The surface covered by this binder lay on ribosome-binding factor A from a Burkholderiaceae bacterium: a largely hydrophobic patch of strands and loops, bordered by helices carrying polar side chains. The binder was a nanobody, numbered here sequentially rather than by an antibody scheme.

The target sequence: MKPATKPGRGLRIADQIQRDLAEMIQREVSVERAGLVTLTGVEVTPDYAHAKVYFTIIGAPVEAAQQILDNKAGYFHSLLFKRLTIHTIPRLTFVHDESVVRGIEIDRLIDQANKDLSG

The starting nanobody: QVQLQESGGGLVQAGGSLRLSCAASGSTSSILVMGWYRQAPGKEREFVAGIFRSGHTNYADSVKGRFTISRDNDTVYLQMNSLKPEDTAVYYCAAAARSEDDPFIYDIYWGQGTQVTVSS

Folding the sequences together gives this model.
Amino acid sequence: MKPATKPGRGLRIADQIQRDLAEMIQREVSVERAGLVTLTGVEVTPDYAHAKVYFTIIGAPVEAAQQILDNKAGYFHSLLFKRLTIHTIPRLTFVHDESVVRGIEIDRLIDQANKDLSG
Amino acid sequence: QVQLQESGGGLVQAGGSLRLSCAASGSTSSILVMGWYRQAPGKEREFVAGIFRSGHTNYADSVKGRFTISRDNDTVYLQMNSLKPEDTAVYYCAAAARSEDDPFIYDIYWGQGTQVTVSS
């Protein structure tokens, strides 16, 4: 039986990274400085070397959250290395998901499509 | 589900003051942060002020010293003093709440917006 009939390994790894990072951010990132950070998706490259981590922010200026996440990217990578059973942990790049703060009509259409795809 | 209702917008002369209110209803015990964003014509929506359940507040640099955010239970206020024509925008209330289904996912709710117009 081919494993191709179930969700790809990249999608399962991306989902796991998103869950682990969400917990780590809640524990390691100060809401006073960064606001409430929400991850909206993770995309992992086909070679598993790189991951884009999409986030939104409510309650604080986005520049502070972006800088804090960028500064902790290496630390989060090391924490993922300890948690995951894979030997290659993607390098993390945090990307602000502007759909949350854009106009309502455009955001509503994008949110519908993203919700259907789980990010 | 959370619903947000803004009020308090209007027309005011430069240097004047307005107070915006945002009442939250529904599953409000799950709200962790509320705040205000604004969008001027042709511009992206931008952060103005936020207040966490703990009482901690954040402000955009452009409004520090002029605007004060406060909270009374499930209603959040934005006191806007020393208003400038640059403050003209639709002001949106926002709330972020913990999802009922997943503790690491937050749902974001928006109000319908209230117009603030500052004439010179």

In the starting model, the binder's CDR1 rested against target Leu36 and Ile58, CDR2 covered Val31, Glu32 and the loop around Gly59, and CDR3 reached across to the helix bearing Gln26. Framework residues also took part. Every structure and outcome here was computed by prediction, and none was measured in an assay. Each candidate carried a mutation in the binder and was compared with the baseline, the best design up to that point.

The first candidate, Y106I, rendered the binder less sticky toward the target in the prediction. Tyr106, in CDR3, had touched target Leu36 and hydrogen-bonded to Gln26. Isoleucine kept the hydrophobic contact, but offered neither a polar group nor a flat ring.

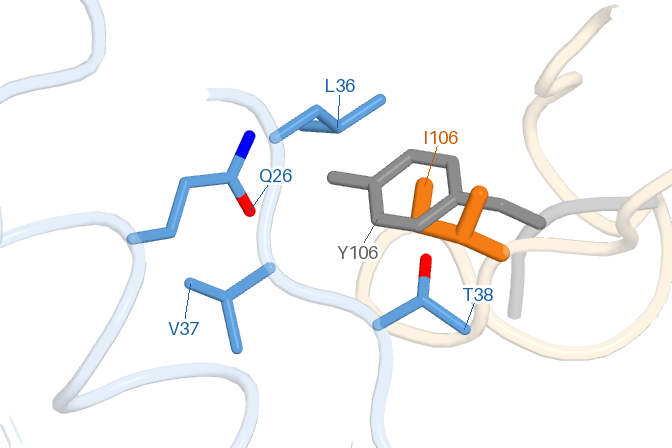
Y106I beside target Gln26, Leu36, Val37 and Thr38, with the old side chain gray, the new one orange and the target's residues blue. Only one of the repeated predictions is pictured each time, with dashes for its possible hydrogen bonds; the discussion ignores those that don't recur across predictions.

Y106R yielded a binder predicted to grip far less firmly than the baseline. With arginine replacing the ring that lay on target Leu36, the model could not place the binder reliably, so there were no new contacts to explain the drop.

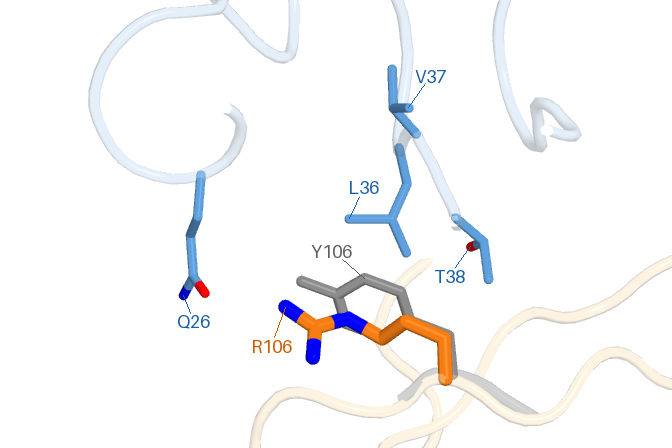
Y106R with target Gln26, Leu36, Val37 and Thr38.

With Y106F, the binder's engagement was expected to be roughly preserved. Phenylalanine still met target Leu36, although the hydrogen bond to Gln26 disappeared, as did the one from the backbone of binder Pro103. In this background, the ring apparently sufficed without its hydroxyl. The starting design remained the baseline.

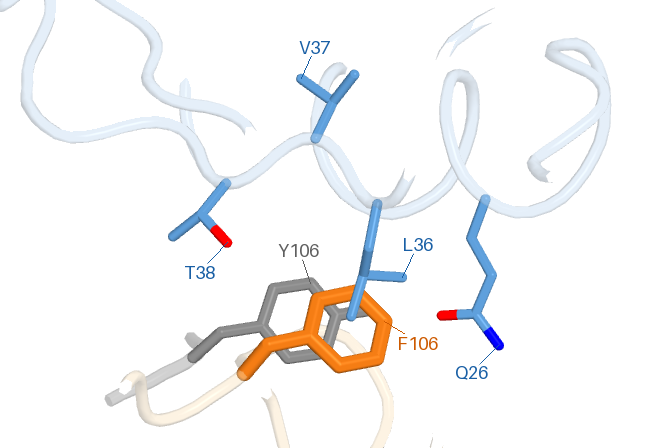
Y106F near target Gln26, Leu36, Val37 and Thr38.

The next mutation was N58D, in CDR2, and the computed outcome was a steep decline. Asn58 had hydrogen-bonded to the backbone of target Gly59 and touched Ala60. The variant had no trustworthy bound structure. Aspartate has nearly the same shape but cannot donate a hydrogen bond, which may have mattered here.

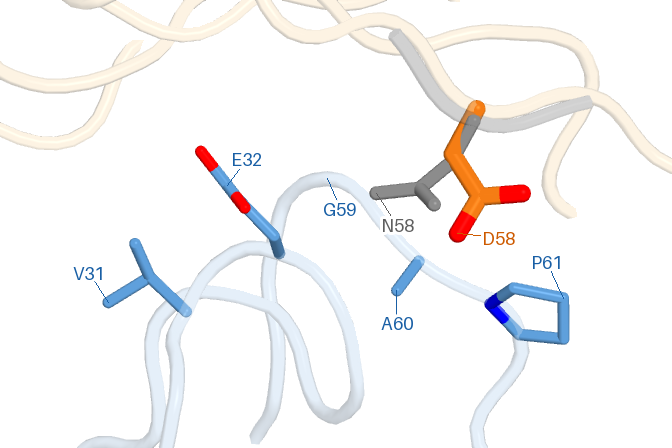
N58D with target Val31, Glu32, Gly59, Ala60 and Pro61.

I105A, in CDR3, made the modelled binder stickier and became the new baseline. Neither isoleucine nor alanine held a lasting contact with the target. Elsewhere, binder Phe52 gained contact with target Glu32, while binder Val33 left Ile58, Tyr37 lost its hydrogen bond to the Ile57 backbone, and Asp102 lost its salt bridge with Arg19. These changes did not explain the gain, though a smaller side chain might have let the loop settle differently.

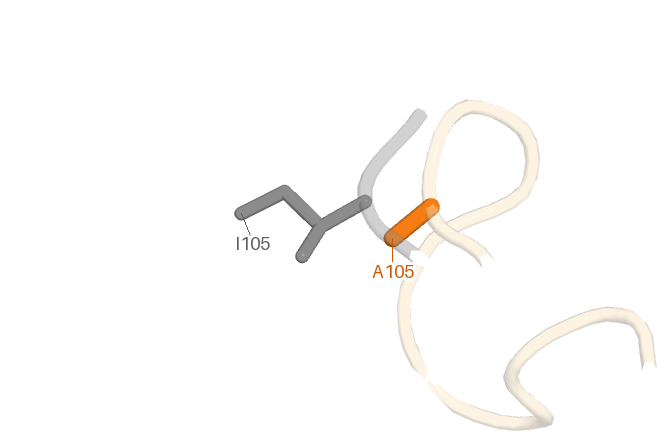
I105A, with no target residue close enough to be drawn.

L32P, in CDR1, produced a much weaker predicted grip. Leu32 had nestled against target Leu36, whereas proline only grazed it, and binder Phe52 lost its own contact with Leu36. Proline is shorter and constrains the backbone, and either property could have disturbed this hydrophobic cluster.

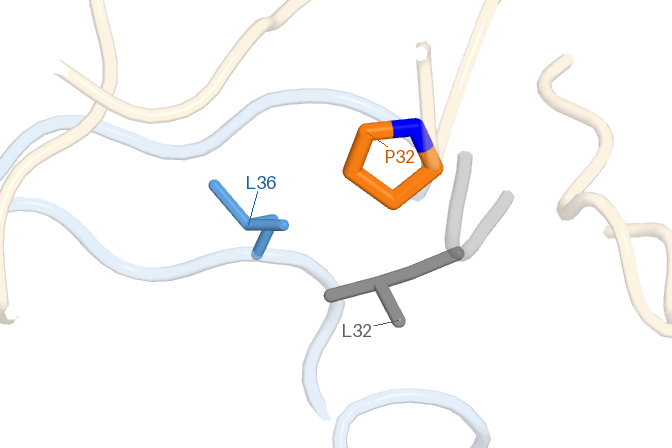
L32P next to target Leu36.

With N58V, engagement was expected to be severely impaired. In the current baseline, Asn58 hydrogen-bonded to the backbones of both target Glu32 and Gly59, and touched Ala60. The valine variant could not be positioned with any certainty, but its side chain is incapable of such bonds. Like aspartate, it lacked asparagine's amide.

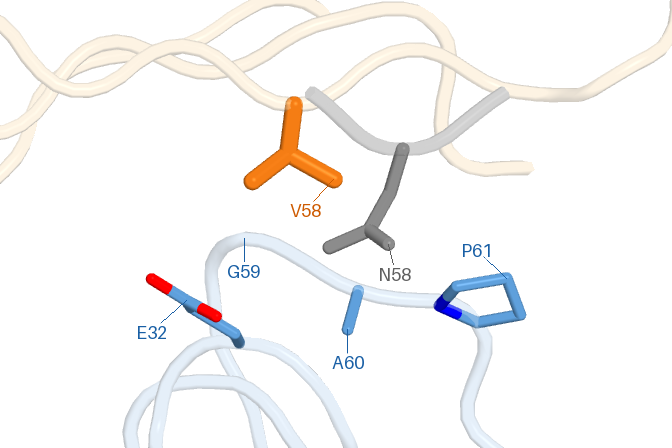
N58V among target Glu32, Gly59, Ala60 and Pro61.

For P103L, in CDR3, the computed outcome was essentially no change. Pro103 had hydrogen-bonded to target Gln26 through its backbone, and leucine merely brushed that residue. The bond seemed dispensable and the new side chain found little to touch, so the baseline stood.

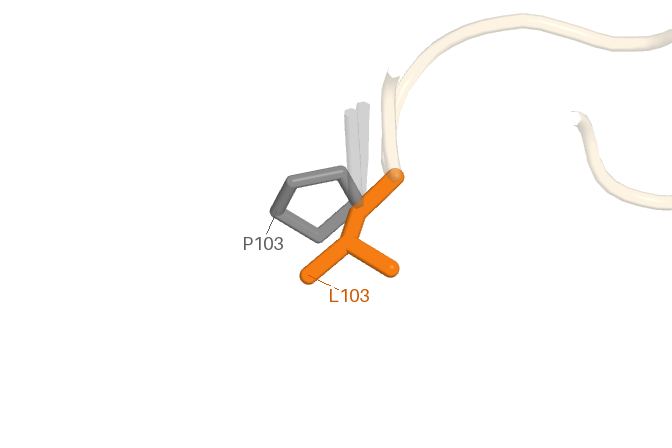
P103L, with no target residue near enough to appear.

F104H left the binder less sticky in the model. Phe104, in CDR3, had spread across target Ala22, Glu23 and Gln26 on the helix. Histidine kept the contact with Glu23 and hydrogen-bonded to Gln26, but no longer reached Ala22. The polar bond apparently did not repay the loss of a larger, more hydrophobic ring.

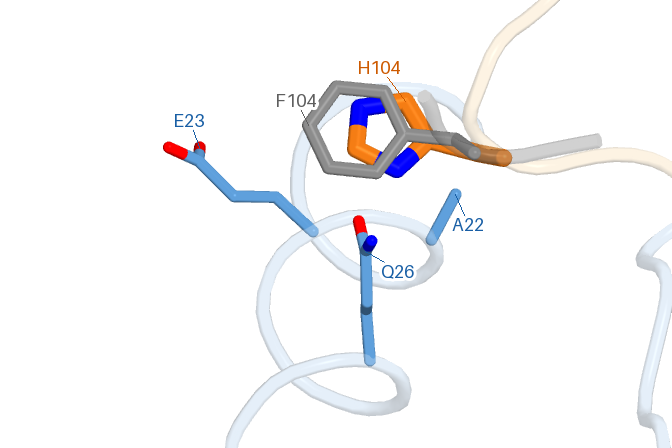
F104H against target Ala22, Glu23 and Gln26.

Y106R, now on the baseline carrying I105A, was predicted to grip less firmly. Arginine retained tyrosine's hydrogen bond to target Gln26 and its contact with Leu36, and also reached Thr38. Binder Val33 and Tyr37 recovered their contacts with target Ile58 and the Ile57 backbone, while Phe52 lost Leu36. Keeping the Gln26 bond was not enough, which suggested that the ring itself contributed.

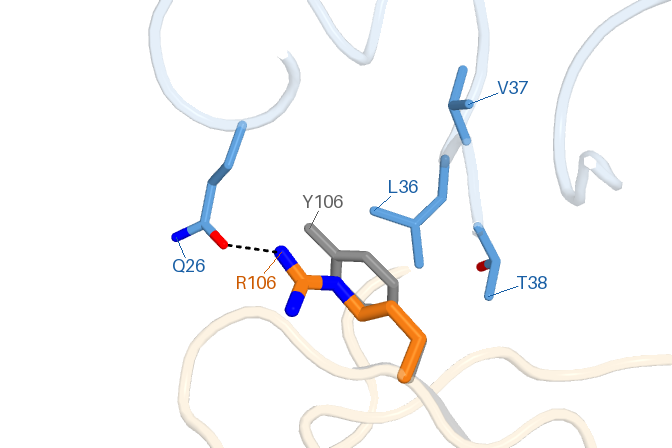
Y106R in the I105A background, with target Gln26, Leu36, Val37 and Thr38.

If the binder took on R98F, its engagement was expected to suffer badly. Arg98, in CDR3, had only skimmed target Gln26, and the phenylalanine variant gave no dependable complex. So slight a contact could not account for the result; the arginine may have helped to shape the loop.

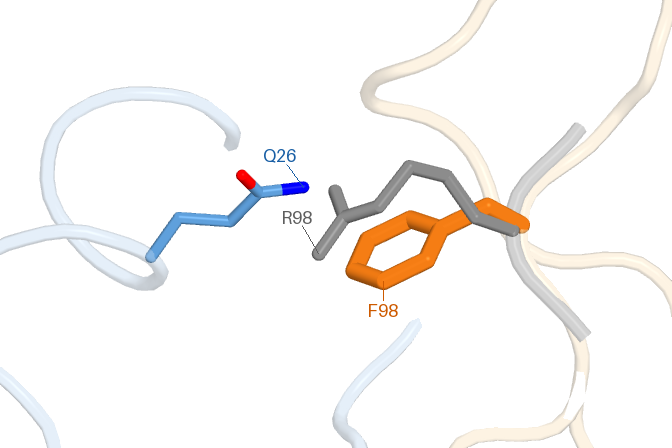
R98F near target Gln26, with the variant laid onto the earlier design's pose.

Another candidate carried Y106D, and the computed outcome was a decline. Aspartate still touched target Leu36, but hydrogen-bonded to Thr38 instead of Gln26. As with arginine, binder Val33 and Tyr37 regained their contacts with the target's Ile57–Ile58 strand. A small charged group was plausibly a poor substitute for a ring beside leucine.

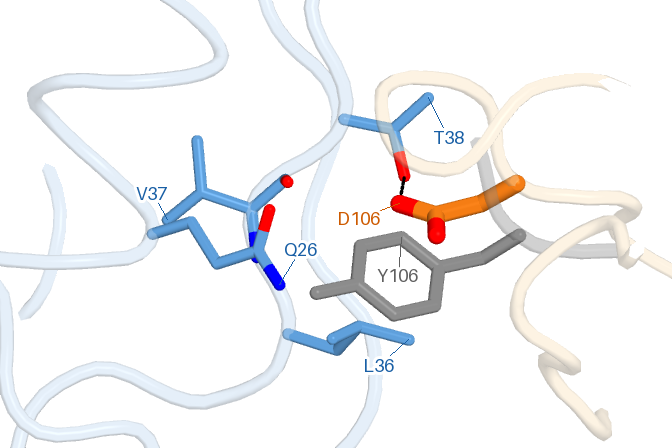
Y106D with target Gln26, Leu36, Val37 and Thr38.

Y106F, on the I105A baseline, rendered the binder less sticky in the prediction. Phenylalanine stayed on target Leu36 without the hydrogen bond to Gln26, and binder Phe52 lost contact with Leu36. The same mutation had been neutral in the starting design, so the hydroxyl's value seemed to depend on its surroundings.

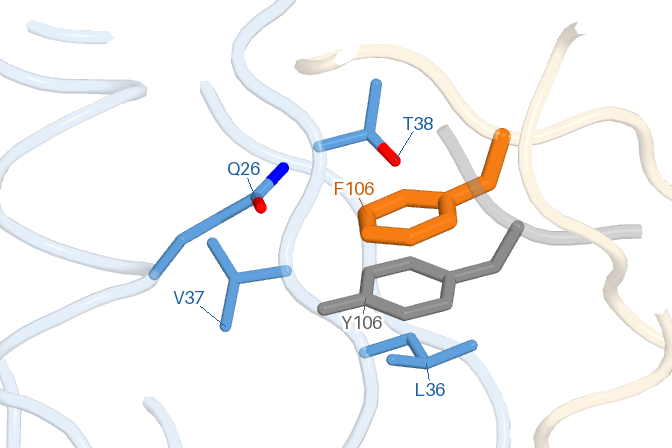
Y106F in the I105A background, beside target Gln26, Leu36, Val37 and Thr38.

V33F, in CDR1, yielded a binder predicted to grip more firmly, and it became the baseline, with I105A retained. Val33 had touched target Leu36, whereas phenylalanine lay against Ile58 and Gly59. Glycine has no side chain and leaves its backbone accessible, so a broad ring probably covered this spot better than valine could.

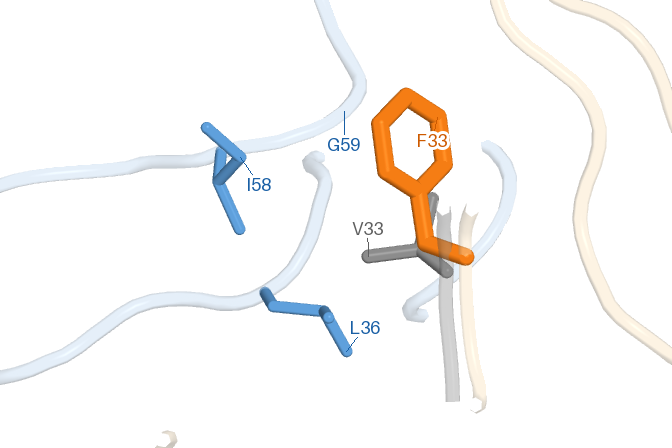
V33F with target Leu36, Ile58 and Gly59.

With A96F, in CDR3, engagement was expected to be impaired. Ala96 had made only glancing contact with target Leu36 and Ile58. Phenylalanine pressed against both and against Val31, and binder Ile108 gained Leu36. However, binder Phe33 lost Ile58, and Phe52 lost Leu36 and Gly59. The added ring seemed to crowd out those already on the patch.

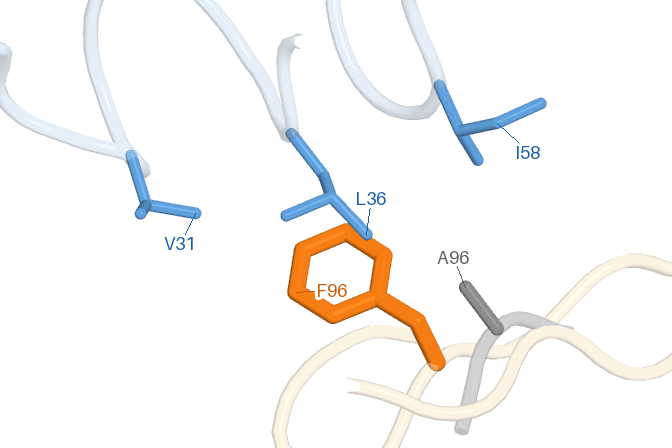
A96F among target Val31, Leu36 and Ile58.

The mutation N58M brought a decline in computed binding. Methionine touched target Glu32, Arg33, Ala60 and Pro61, but gave up asparagine's hydrogen bonds to the Glu32 and Gly59 backbones, and binder Phe52 lost contact with Glu32. Together with aspartate and valine, this suggested that the position needed its amide more than a wider reach.

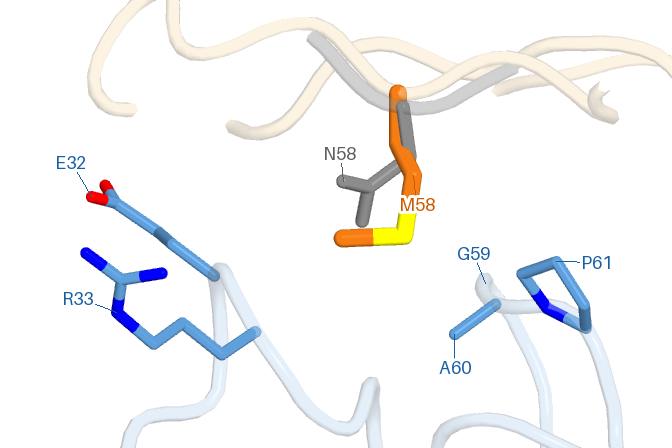
N58M with target Glu32, Arg33, Gly59, Ala60 and Pro61.

The best design overall therefore carried V33F+I105A. It was predicted to bind far better than the start, although confidence in its modelled interface was only moderate.

Its sequence: QVQLQESGGGLVQAGGSLRLSCAASGSTSSILFMGWYRQAPGKEREFVAGIFRSGHTNYADSVKGRFTISRDNDTVYLQMNSLKPEDTAVYYCAAAARSEDDPFAYDIYWGQGTQVTVSS

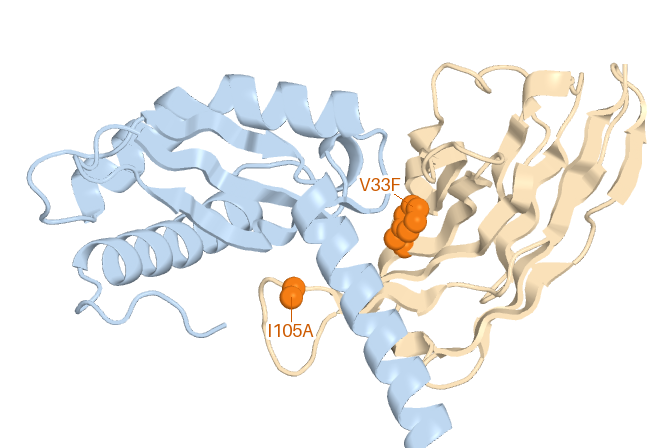
The whole final complex, with the target pale blue, the binder pale orange and the side chains at the V33F and I105A positions as orange spheres.

So what did this target want from a binder? The predictions favored hydrophobic cover over its Leu36, Ile58 and Gly59. In the final model, binder Phe33 and Phe52 supplied much of it, with Ile108 and framework Tyr37 and Trp110 also meeting Ile58, and Phe47 lying along target Gly59 to Pro61. Binder position 106 did best as tyrosine against Leu36, even though its hydrogen bond to Gln26 was absent from the final model. On the target helix around Ala22, phenylalanine was preferred to histidine at binder position 104.

At the polar rim, the predictions favored asparagine at binder position 58, bonded to the target backbone at Glu32 and Gly59. Binder Ser54 and His56 also hydrogen-bonded to Glu32, and Glu44 paired with target Arg102 while sitting near the like-charged Glu98, though these positions went untested. Away from steady contact, alanine was preferred to isoleucine at binder position 105.

The changes to avoid, by these predictions, were proline at binder position 32, a bulky ring at 96, phenylalanine in place of Arg98, a charged or aliphatic residue at 106, and loss of the amide at 58.